# Reshaping an antibody interface against a LapB protein

The target is a LapB rubredoxin metal binding domain-containing protein from a Candidatus Rokubacteria bacterium. The site is a largely helical surface where a hydrophobic patch lies among acidic side chains, with arginines along one edge.

Target sequence: MPAGRSRTSRARRALAVALGRVFLELEMLDEAADQFEKVEVRAPGSAVVHALLGAVFERRGETREAFEEYRRALLLGHAFDWPFRCEACGAAAPMWQDRCAQCRRWNSLRAAGA

The binder is an antibody Fv with heavy (HC) and light (LC) chains, each numbered sequentially.

Starting sequences: VH: EVQLQQSGAELVKPGASVKLSCKASGYTFTSFLMHWVKQRPGRGLEWIGRIFPLLDIIKYNLKFKSKATLTVDKPSSTAYMQLSSLTSEDSAVYYCARQVGNDPIGLDYWGQGTTLTVSS VL: QAVVTQESALTTSPGETVTLTCRSSTGAVGLGHRPNWVQEKPRHLFTGLIGGGLIRFPGVPARFSGSLIGNKAALTITGAQTEDEAIYFCALYYNSRVVFGGGTKLTVL

Predicted starting complex, target first:
């Protein structure tokens, strides 16, 4: 069962993210990574933390690792959830567009649940 | 205006230690990195290390890790570098330089340099 | 440890365009190395010119520009002036560590 320290742990994770962001801005990449990895261990489902780790890898020139972290952040953040659907062909779209990308019909995208 | 005022020239004997200073003004001292750089004639510039004054977080060039010690005094907005066990190889001009972080990132303002002469 | 290499000396004339280069022993220089260009004038007067992203620091004359050419970082002075006679150092970041080039002595005759 979770310990009765979740409020204190949440505050420590928020501090670690804030410190890590400052370190990243200052090009202190090792120190930034240390802070973000502490948060990842305790809260592995954070899209923001994976995006920040992606930024660290990118700054280090570690392109493959950066791509993997950014992609994980996008998945965790539901970036690929598709809130619009073409009423003509059923194709999903992540945002409103004036033309369906699949069937090319104009003005056919509707919000999910409409 | 951003200024970095370094301490005056030093003449010291081999084996001694010296503490060089760099007083910052015109910006928030604790918010930016301070770098230290060595210049010998004909040898170009060597990066010694840098310190984040807010948290005293330091990174050294491995070549200088046993030679240099970086510290700060936040109330006086002053960065220090102590050089130990001095030899003639330590005779150089030493600079402090500020790292600005995001507009653009890099070493924009430099101190005037402190000349260190190590002589018997 | 990485070695950063620059031309030792270049000569130009007032009004000419001159390009200084900066090479890394570890491979191609990219924006991740945060190429910096620093000018040293007589009596140890150091001034930052170009920072990461190849952007001029505030107050630096527009004739100075940074770029990547081939596998190198480059500093171009478009329309060199006599006061541009100086030593120019390149600095590259490697995982938060900084390595300076040997410097290029630019003579403007």
């Amino acid at each position: 069962m979770p310990a009765g320290r979740s409020r204190t742990s949440r505050a420590r994770r928020a501090l670690a993210v804030a410190l890590g962001r400052v370190f990243l801005e200052l090009e202190m990449l090792d120190e930034a990574a240390d802070q973000f990895e502490k948060v990842e261990v305790r809260a592995p489902g954070s899209a923001v933390v994976h995006a920040l780790l992606g930024a660290v890898f990118e700054r280090r020139g570690e392109t493959r690792e950066a791509f993997e972290e950014y992609r994980r952040a996008l998945l965790l953040g539901h970036a690929f959830d598709w809130p619009f659907r073409c009423e003509a062909c059923g194709a999903a779209a992540p945002m409103w567009q004036d033309r369906c990308a699949q069937c090319r019909r104009w003005n056919s995208l509707r919000a999910a649940g409409a | 205006e951003v200024q970095l005022q370094q301490s005056g020239a030093e003449l010291v004997k081999p084996g001694a230690s010296v503490k060089l200073s760099c007083k910052a003004s015109g910006y928030t001292f604790t918010s930016f990195l301070m770098h230290w750089v060595k210049q010998r004639p004909g040898r170009g510039l060597e990066w010694i290390g840098r310190i984040f004054p807010l948290l005293d977080i330091i990174k050294y060039n491995l070549k200088f890790k046993s030679k240099a010690t970086l510290t700060v005094d936040k109330p006086s907005s002053t960065a220090y570098m102590q050089l130990s066990s001095l030899t003639s190889e330590d005779s150089a001009v030493y600079y402090c330089a500020r790292q600005v972080g995001n507009d653009p990132i890099g070493l924009d303002y430099w101190g005037q340099g402190t000349t260190l002469t190590v002589s018997s | 440890q990485a070695v950063v290499t620059q031309e030792s000396a270049l000569t130009t004339s007032p009004g000419e365009t001159v390009t200084l280069t900066c090479r890394s022993s570890t491979g191609a220089v990219g924006l991740g190395h945060r190429p910096n260009w620093v000018q040293e004038k007589p009596r140890h007067l150091f001034t930052g010119l170009i920072g990461g992203g190849l952007i001029r620091f505030p107050g630096v004359p527009a004739r100075f520009s940074g770029s990547l050419i081939g596998n190198k970082a480059a500093l171009t002075i478009t329309g060199a002036q006599t006061e541009d006679e100086a030593i120019y150092f390149c600095a590259l970041y490697y995982n938060s560590r900084v390595v300076f080039g040997g410097g290029t002595k630019l003579t403007v005759l």

Every structure here, and every gain, loss or tie, is a computational estimate rather than a measurement. Each variant is compared with the baseline, the best design up to that point.

## The hydrophobic patch and its rim

Initially, HC Leu33, Phe52, Leu55 and Ile57 cover target Phe23, Leu26 and Met28. Around them, HC Arg50, HC Lys59 and LC Arg34 form salt bridges with target Glu31, Asp30 and Glu27, respectively.

Predicted affinity following HC L55P + LC S96N decreases sharply. In the baseline, HC Leu55 rests against target Phe23, and LC Ser96 hydrogen bonds to the backbone of target Glu27 and Leu29. Proline could distort HC CDR2, but the variant has no reliable pose in which to check.

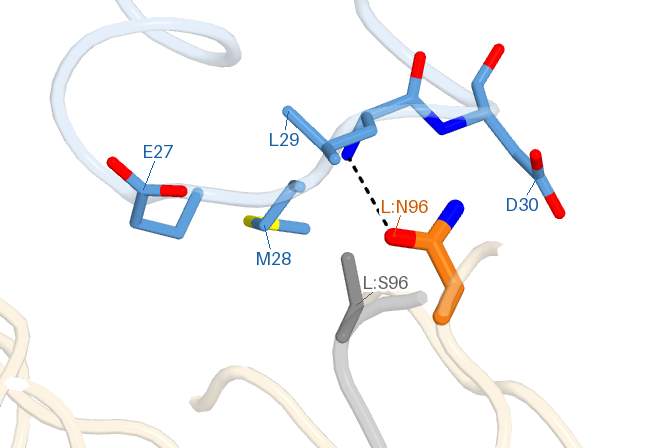
LC S96N beside target Glu27, Met28, Leu29 and Asp30, with the old side chain gray, the new one orange and target residues blue. Only one of the repeated predictions is pictured each time, with dashes for its possible hydrogen bonds; the text counts only contacts that most of the models share.

With HC G101R + N102G, the binder is predicted to grip about as well as before. In HC CDR3, Arg101 only grazes target Glu25, as glycine did, while Gly102 gives up asparagine's hydrogen bond to it. New contacts, including HC Pro104 against target Glu27, may offset the losses. The baseline stays.

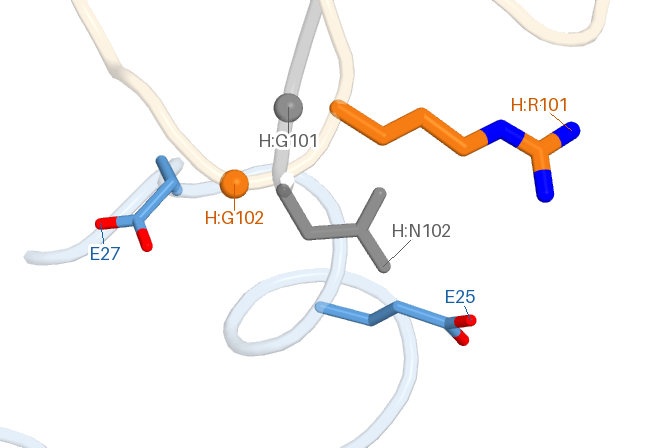
HC G101R + N102G near target Glu25 and Glu27, with the old binder laid onto the new pose.

HC I57Y + N102H renders the binder less sticky in the model. HC Ile57 originally fits against target Phe23, Met28 and Glu31, and HC Asn102 bonds to Glu25. Either new ring might crowd its site, though the pose is too uncertain to tell.

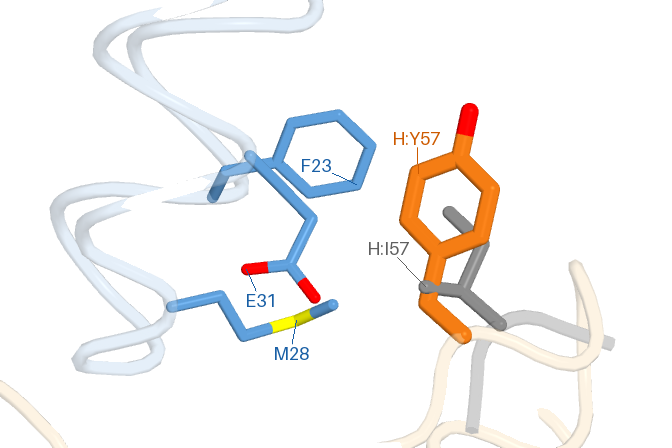
HC I57Y with target Phe23, Met28 and Glu31.

When it comes to HC F32Y + LC N95G, predicted binding gets much worse. HC Phe32 makes no lasting target contact, and LC Asn95 only brushes target Leu29, Asp30 and Arg60. No dependable pose emerges, and these sparse contacts do not explain the drop.

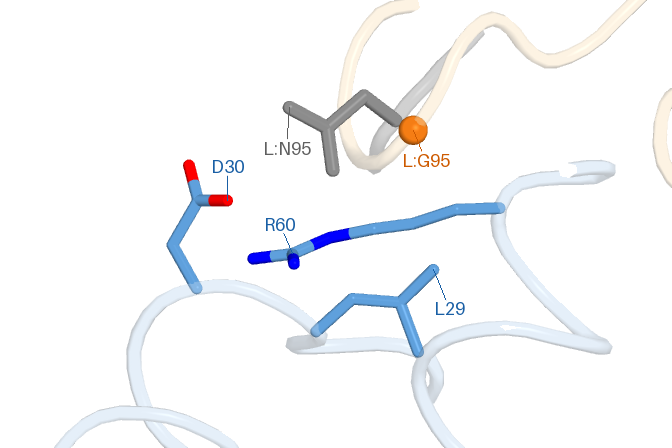
LC N95G near target Leu29, Asp30 and Arg60.

The computed verdict on HC I57L + K59Y is much weaker binding, with an unresolved pose. Leucine keeps position 57 hydrophobic but changes its branching, and tyrosine cannot reproduce the salt bridge from HC Lys59 to target Asp30. Either could be costly.

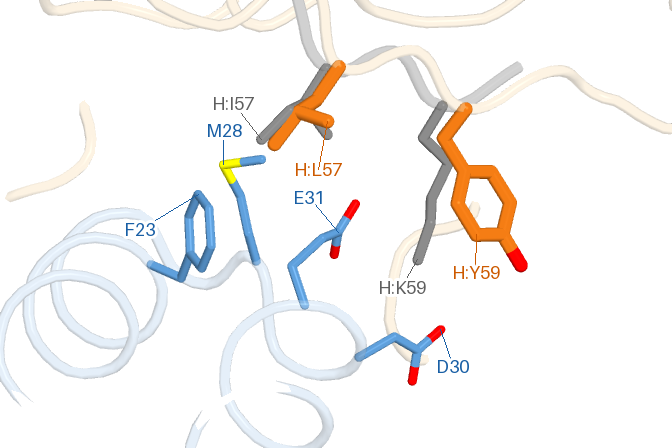
HC I57L + K59Y beside target Phe23, Met28, Asp30 and Glu31.

Modelled affinity after HC F52N + LC R34E falls steeply, and the binder cannot be placed reliably. HC Phe52 spans target Phe23, Leu26 and Met28, which a small polar side chain would cover poorly. LC Glu34 would also turn an attraction to target Glu27 into repulsion.

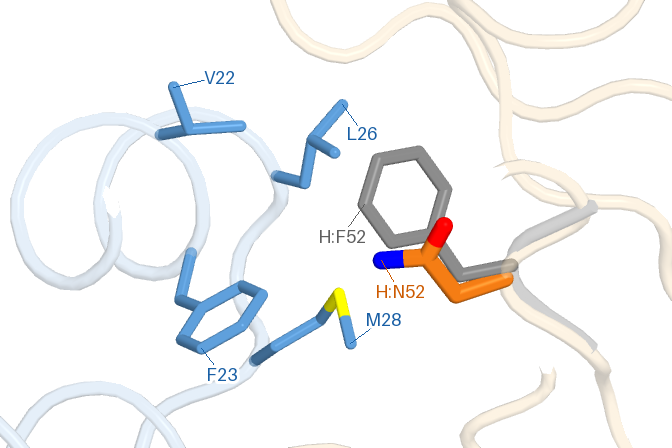
HC F52N with target Val22, Phe23, Leu26 and Met28, the variant laid onto the earlier design's pose.

With HC I57M + LC S96R, the expected grip is far weaker. Flexible methionine replaces isoleucine on the hydrophobic patch, and long arginine replaces a serine tucked against the target backbone. Arginine might seem suited to the nearby acids, yet its bulk may not fit; no trustworthy pose settles the question.

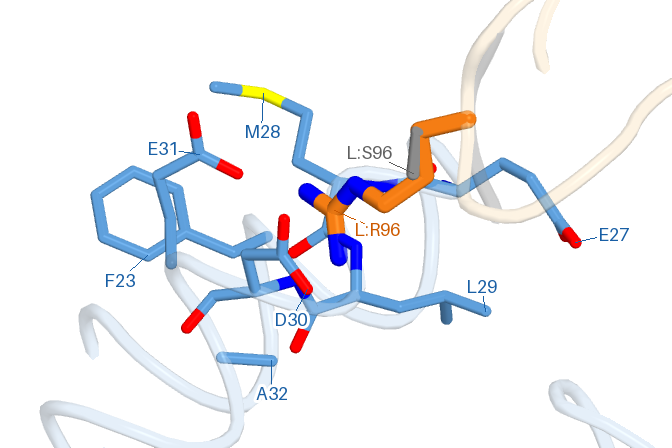
LC S96R near target Glu27, Met28, Leu29, Asp30 and Glu31, the variant laid onto the earlier design's pose.

HC L33H + LC N95H makes the binder much less sticky by prediction. HC Leu33 contacts target Leu26 and Met28, a greasy setting that probably suits histidine poorly. LC Asn95 has only glancing contacts, but without a clear pose its replacement cannot be excused.

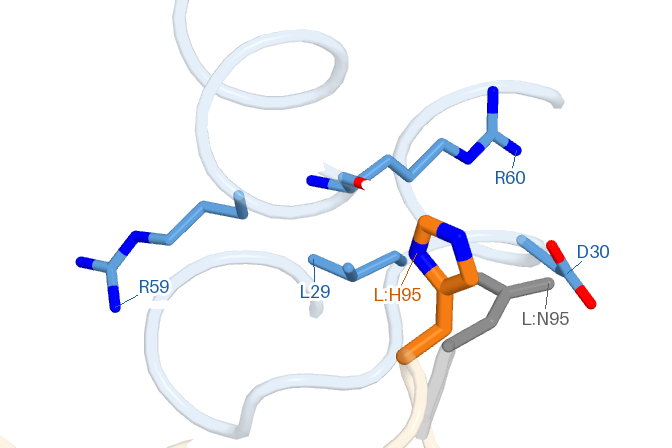
LC N95H near target Leu29, Asp30, Arg59 and Arg60, the variant laid onto the earlier design's pose.

As for HC F52L + LC S96N, computed binding gets far worse, again without a settled pose. Leucine lacks the broad face that HC Phe52 lays on the patch, and asparagine may disturb the backbone bonds of LC Ser96. Both variants containing S96N do badly, but neither tests it alone.

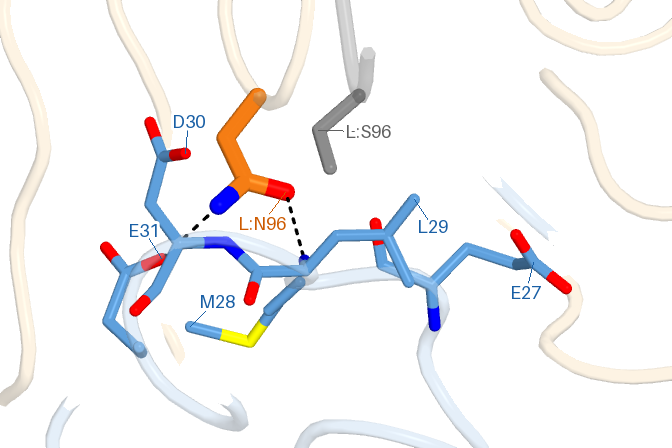
LC S96N alongside target Glu27, Met28, Leu29, Asp30 and Glu31.

The predicted verdict for LC R34I + N95D is a large loss. The new pose is uncertain, but Ile34 cannot keep arginine's salt bridge to target Glu27, and Asp95 would bring negative charge near target Asp30. The starting design remains the baseline.

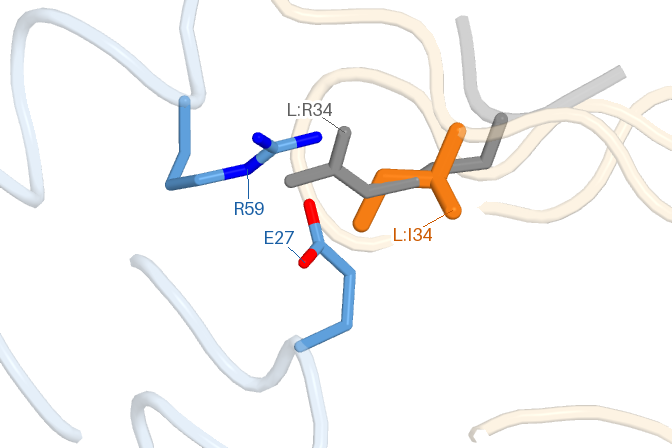
LC R34I with target Glu27 and Arg59.

## The heavy chain around Glu25 and Glu27

Predicted affinity following HC F32H + N102G increases, and this variant becomes the baseline. Like phenylalanine, HC His32 has no steady contact with the target, while HC Gly102 merely skims target Glu25, to which asparagine was hydrogen bonded. The contacts do not explain the gain. Glycine may let the loop settle differently, but its earlier pairing with G101R was neutral, so it cannot take sole credit.

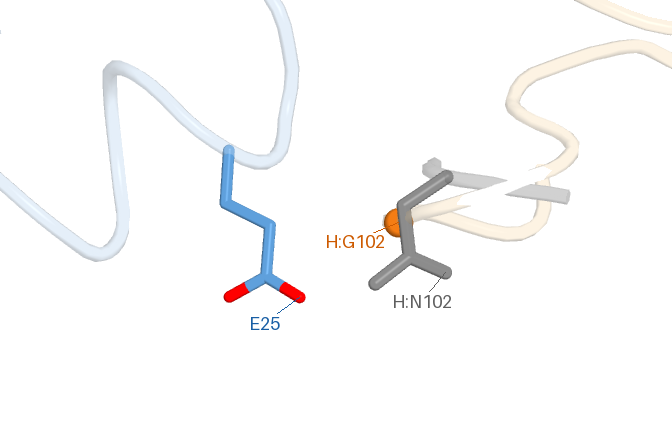
HC N102G beside target Glu25.

With HC Q99H + I105A, the modelled grip is better, and both replacements are carried forward. HC Gln99 bonded to the backbone of target Leu26, whereas His99 lies against target Glu27 and hydrogen bonds to it. HC Ala105 retains isoleucine's contact with Glu27 but not with Leu26.

Nearby, HC Gly102 gains a backbone-to-backbone hydrogen bond with target Glu25, HC Asp103 pairs with target Arg59, and HC Phe52 reaches target Val22. LC Ser96 loses its backbone bonds. Together, the replacements seem to seat HC CDR3 more snugly.

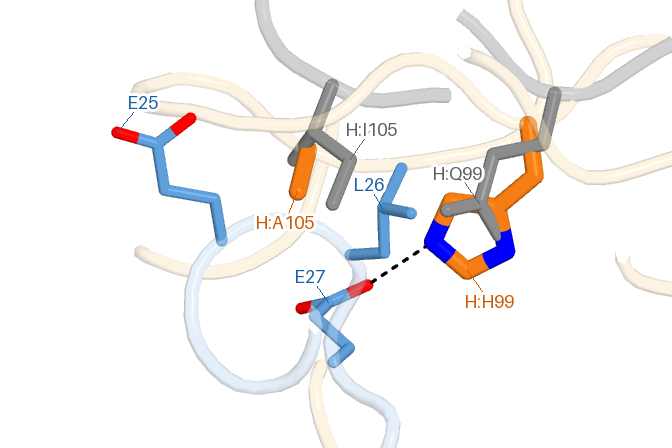
HC Q99H + I105A with target Glu25, Leu26 and Glu27.

## The light chain and the charged rim

HC H99K + LC G32Y leaves the binder less sticky in the calculation. HC Lys99 forms a salt bridge with target Glu27, and LC Tyr32 presses on target Arg59, Arg60 and Gly61, which glycine hardly reached. However, the HC Gly102 backbone bond, the HC Asp103 salt bridge and the HC Ala105 contact all disappear, suggesting that the new interactions displace HC CDR3.

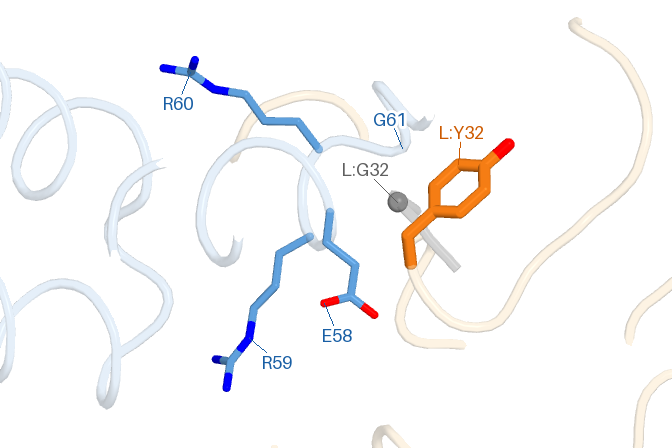
LC G32Y beside target Glu58, Arg59, Arg60 and Gly61.

Turning to HC G101Y + LC G32H, predicted binding gets worse. Both rings add contact where glycine had little: HC Tyr101 with target Glu25 and Leu26, and LC His32 with target Arg59 through Gly61. Yet HC Leu33 leaves Leu26, HC Phe52 leaves Val22, and the HC Gly102 bond breaks. Bulk at the edge may compromise the central fit.

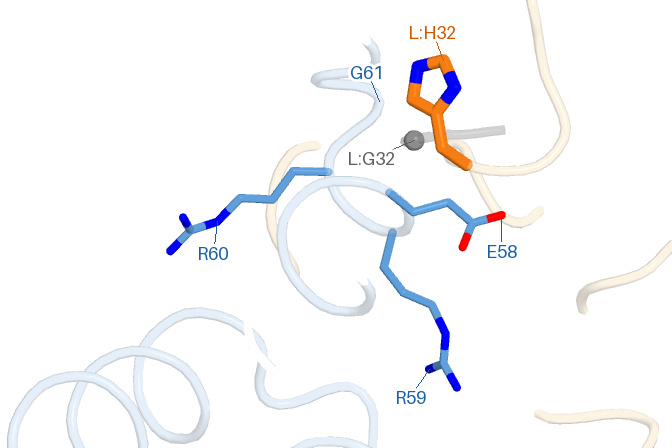
LC G32H against target Glu58, Arg59, Arg60 and Gly61.

The modelled verdict on HC V100W + LC G52Y is weaker binding. HC Trp100 loses even valine's light touch on target Leu26. LC Tyr52 leans on target Arg59, where glycine only approached Glu27. The HC Gly102 bond and HC Asp103 salt bridge vanish, perhaps because the rings shift the loops.

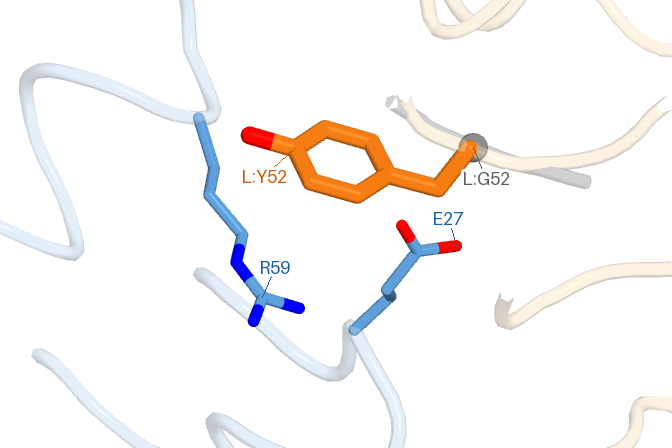
LC G52Y near target Glu27 and Arg59.

Computed affinity following LC L54S + S96D increases, giving a new baseline. LC position 54 makes no steady target contact before or after. LC Ser96 had become loosely engaged, whereas Asp96 nestles against target Met28 and Leu29 and hydrogen bonds to the backbone of Leu29 and Asp30. LC Asn95 now bonds to target Asp30, and LC Arg34 to the backbone of target Arg59.

Aspartate is a good acceptor for backbone NH groups, which may outweigh its closeness to target Asp30 and Glu31 and the loss of the HC Asp103 salt bridge. Its effect is not separated from that of L54S.

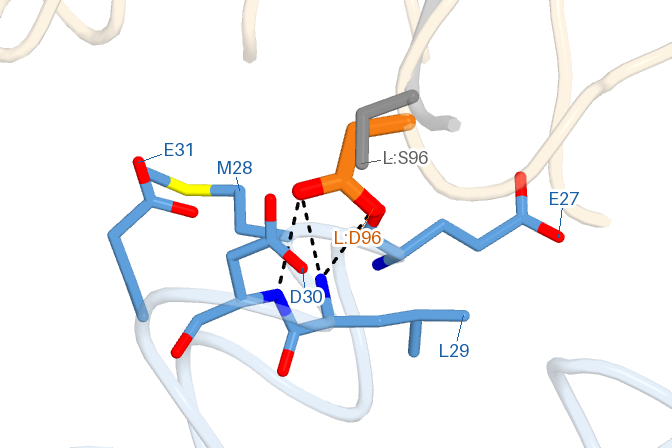
LC S96D with target Glu27, Met28, Leu29, Asp30 and Glu31.

With HC G101S + LC P35V, the predicted grip is about the same, so neither replacement is kept. HC Ser101 adds contact with target Glu25 and Leu26, while LC position 35 remains disengaged. The added contact may be cancelled by the loss of the HC Gly102 bond and some hydrophobic packing by HC Leu33 and Phe52.

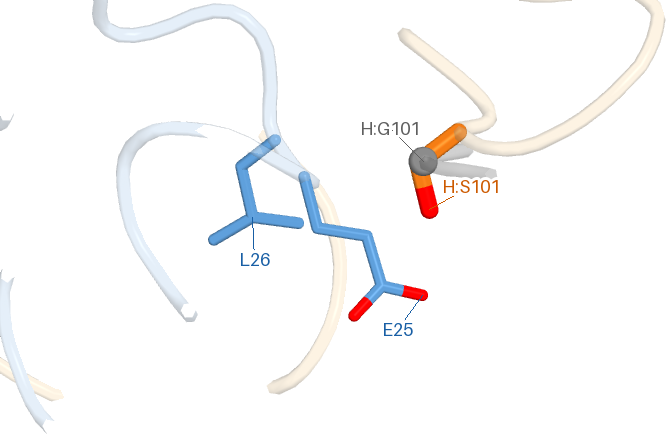
HC G101S beside target Glu25 and Leu26.

## The interface as a whole

The best design carries HC F32H + Q99H + N102G + I105A and LC L54S + S96D. Its predicted binding is far better than the starting design's, with moderate confidence in the modelled interface.

Final sequences: VH: EVQLQQSGAELVKPGASVKLSCKASGYTFTSHLMHWVKQRPGRGLEWIGRIFPLLDIIKYNLKFKSKATLTVDKPSSTAYMQLSSLTSEDSAVYYCARHVGGDPAGLDYWGQGTTLTVSS VL: QAVVTQESALTTSPGETVTLTCRSSTGAVGLGHRPNWVQEKPRHLFTGLIGGGSIRFPGVPARFSGSLIGNKAALTITGAQTEDEAIYFCALYYNDRVVFGGGTKLTVL

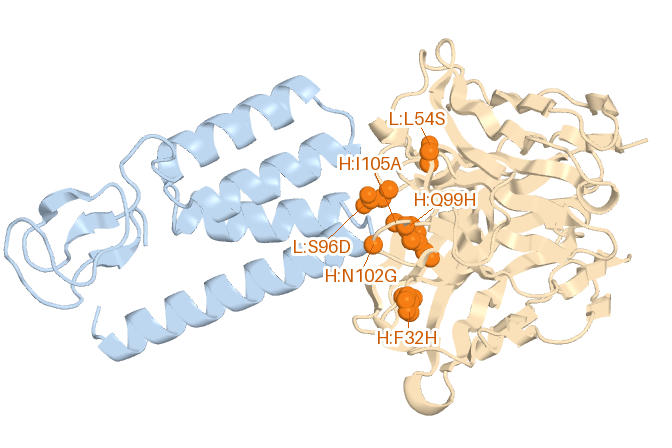
The whole final complex, with the target pale blue, the binder pale orange and side chains that differ from the start as orange spheres.

The predictions favor keeping hydrophobic HC Leu33, Phe52, Leu55 and Ile57 over target Phe23, Leu26 and Met28, ringed by positive HC Arg50, HC Lys59 and LC Arg34 facing the target's acids. They favor histidine at HC 99 against target Glu27, small residues at HC 102 and 105, and aspartate at LC 96 to accept backbone hydrogen bonds, supported by LC Asn95.

They disfavor reshaping the hydrophobic core, removing its flanking positive charges, or putting rings in place of the LC 32 and 52 glycines. Because replacements come in pairs, these individual preferences remain inferences. Added contact at the rim appears unhelpful when it loosens the central packing or the backbone bond to target Glu25.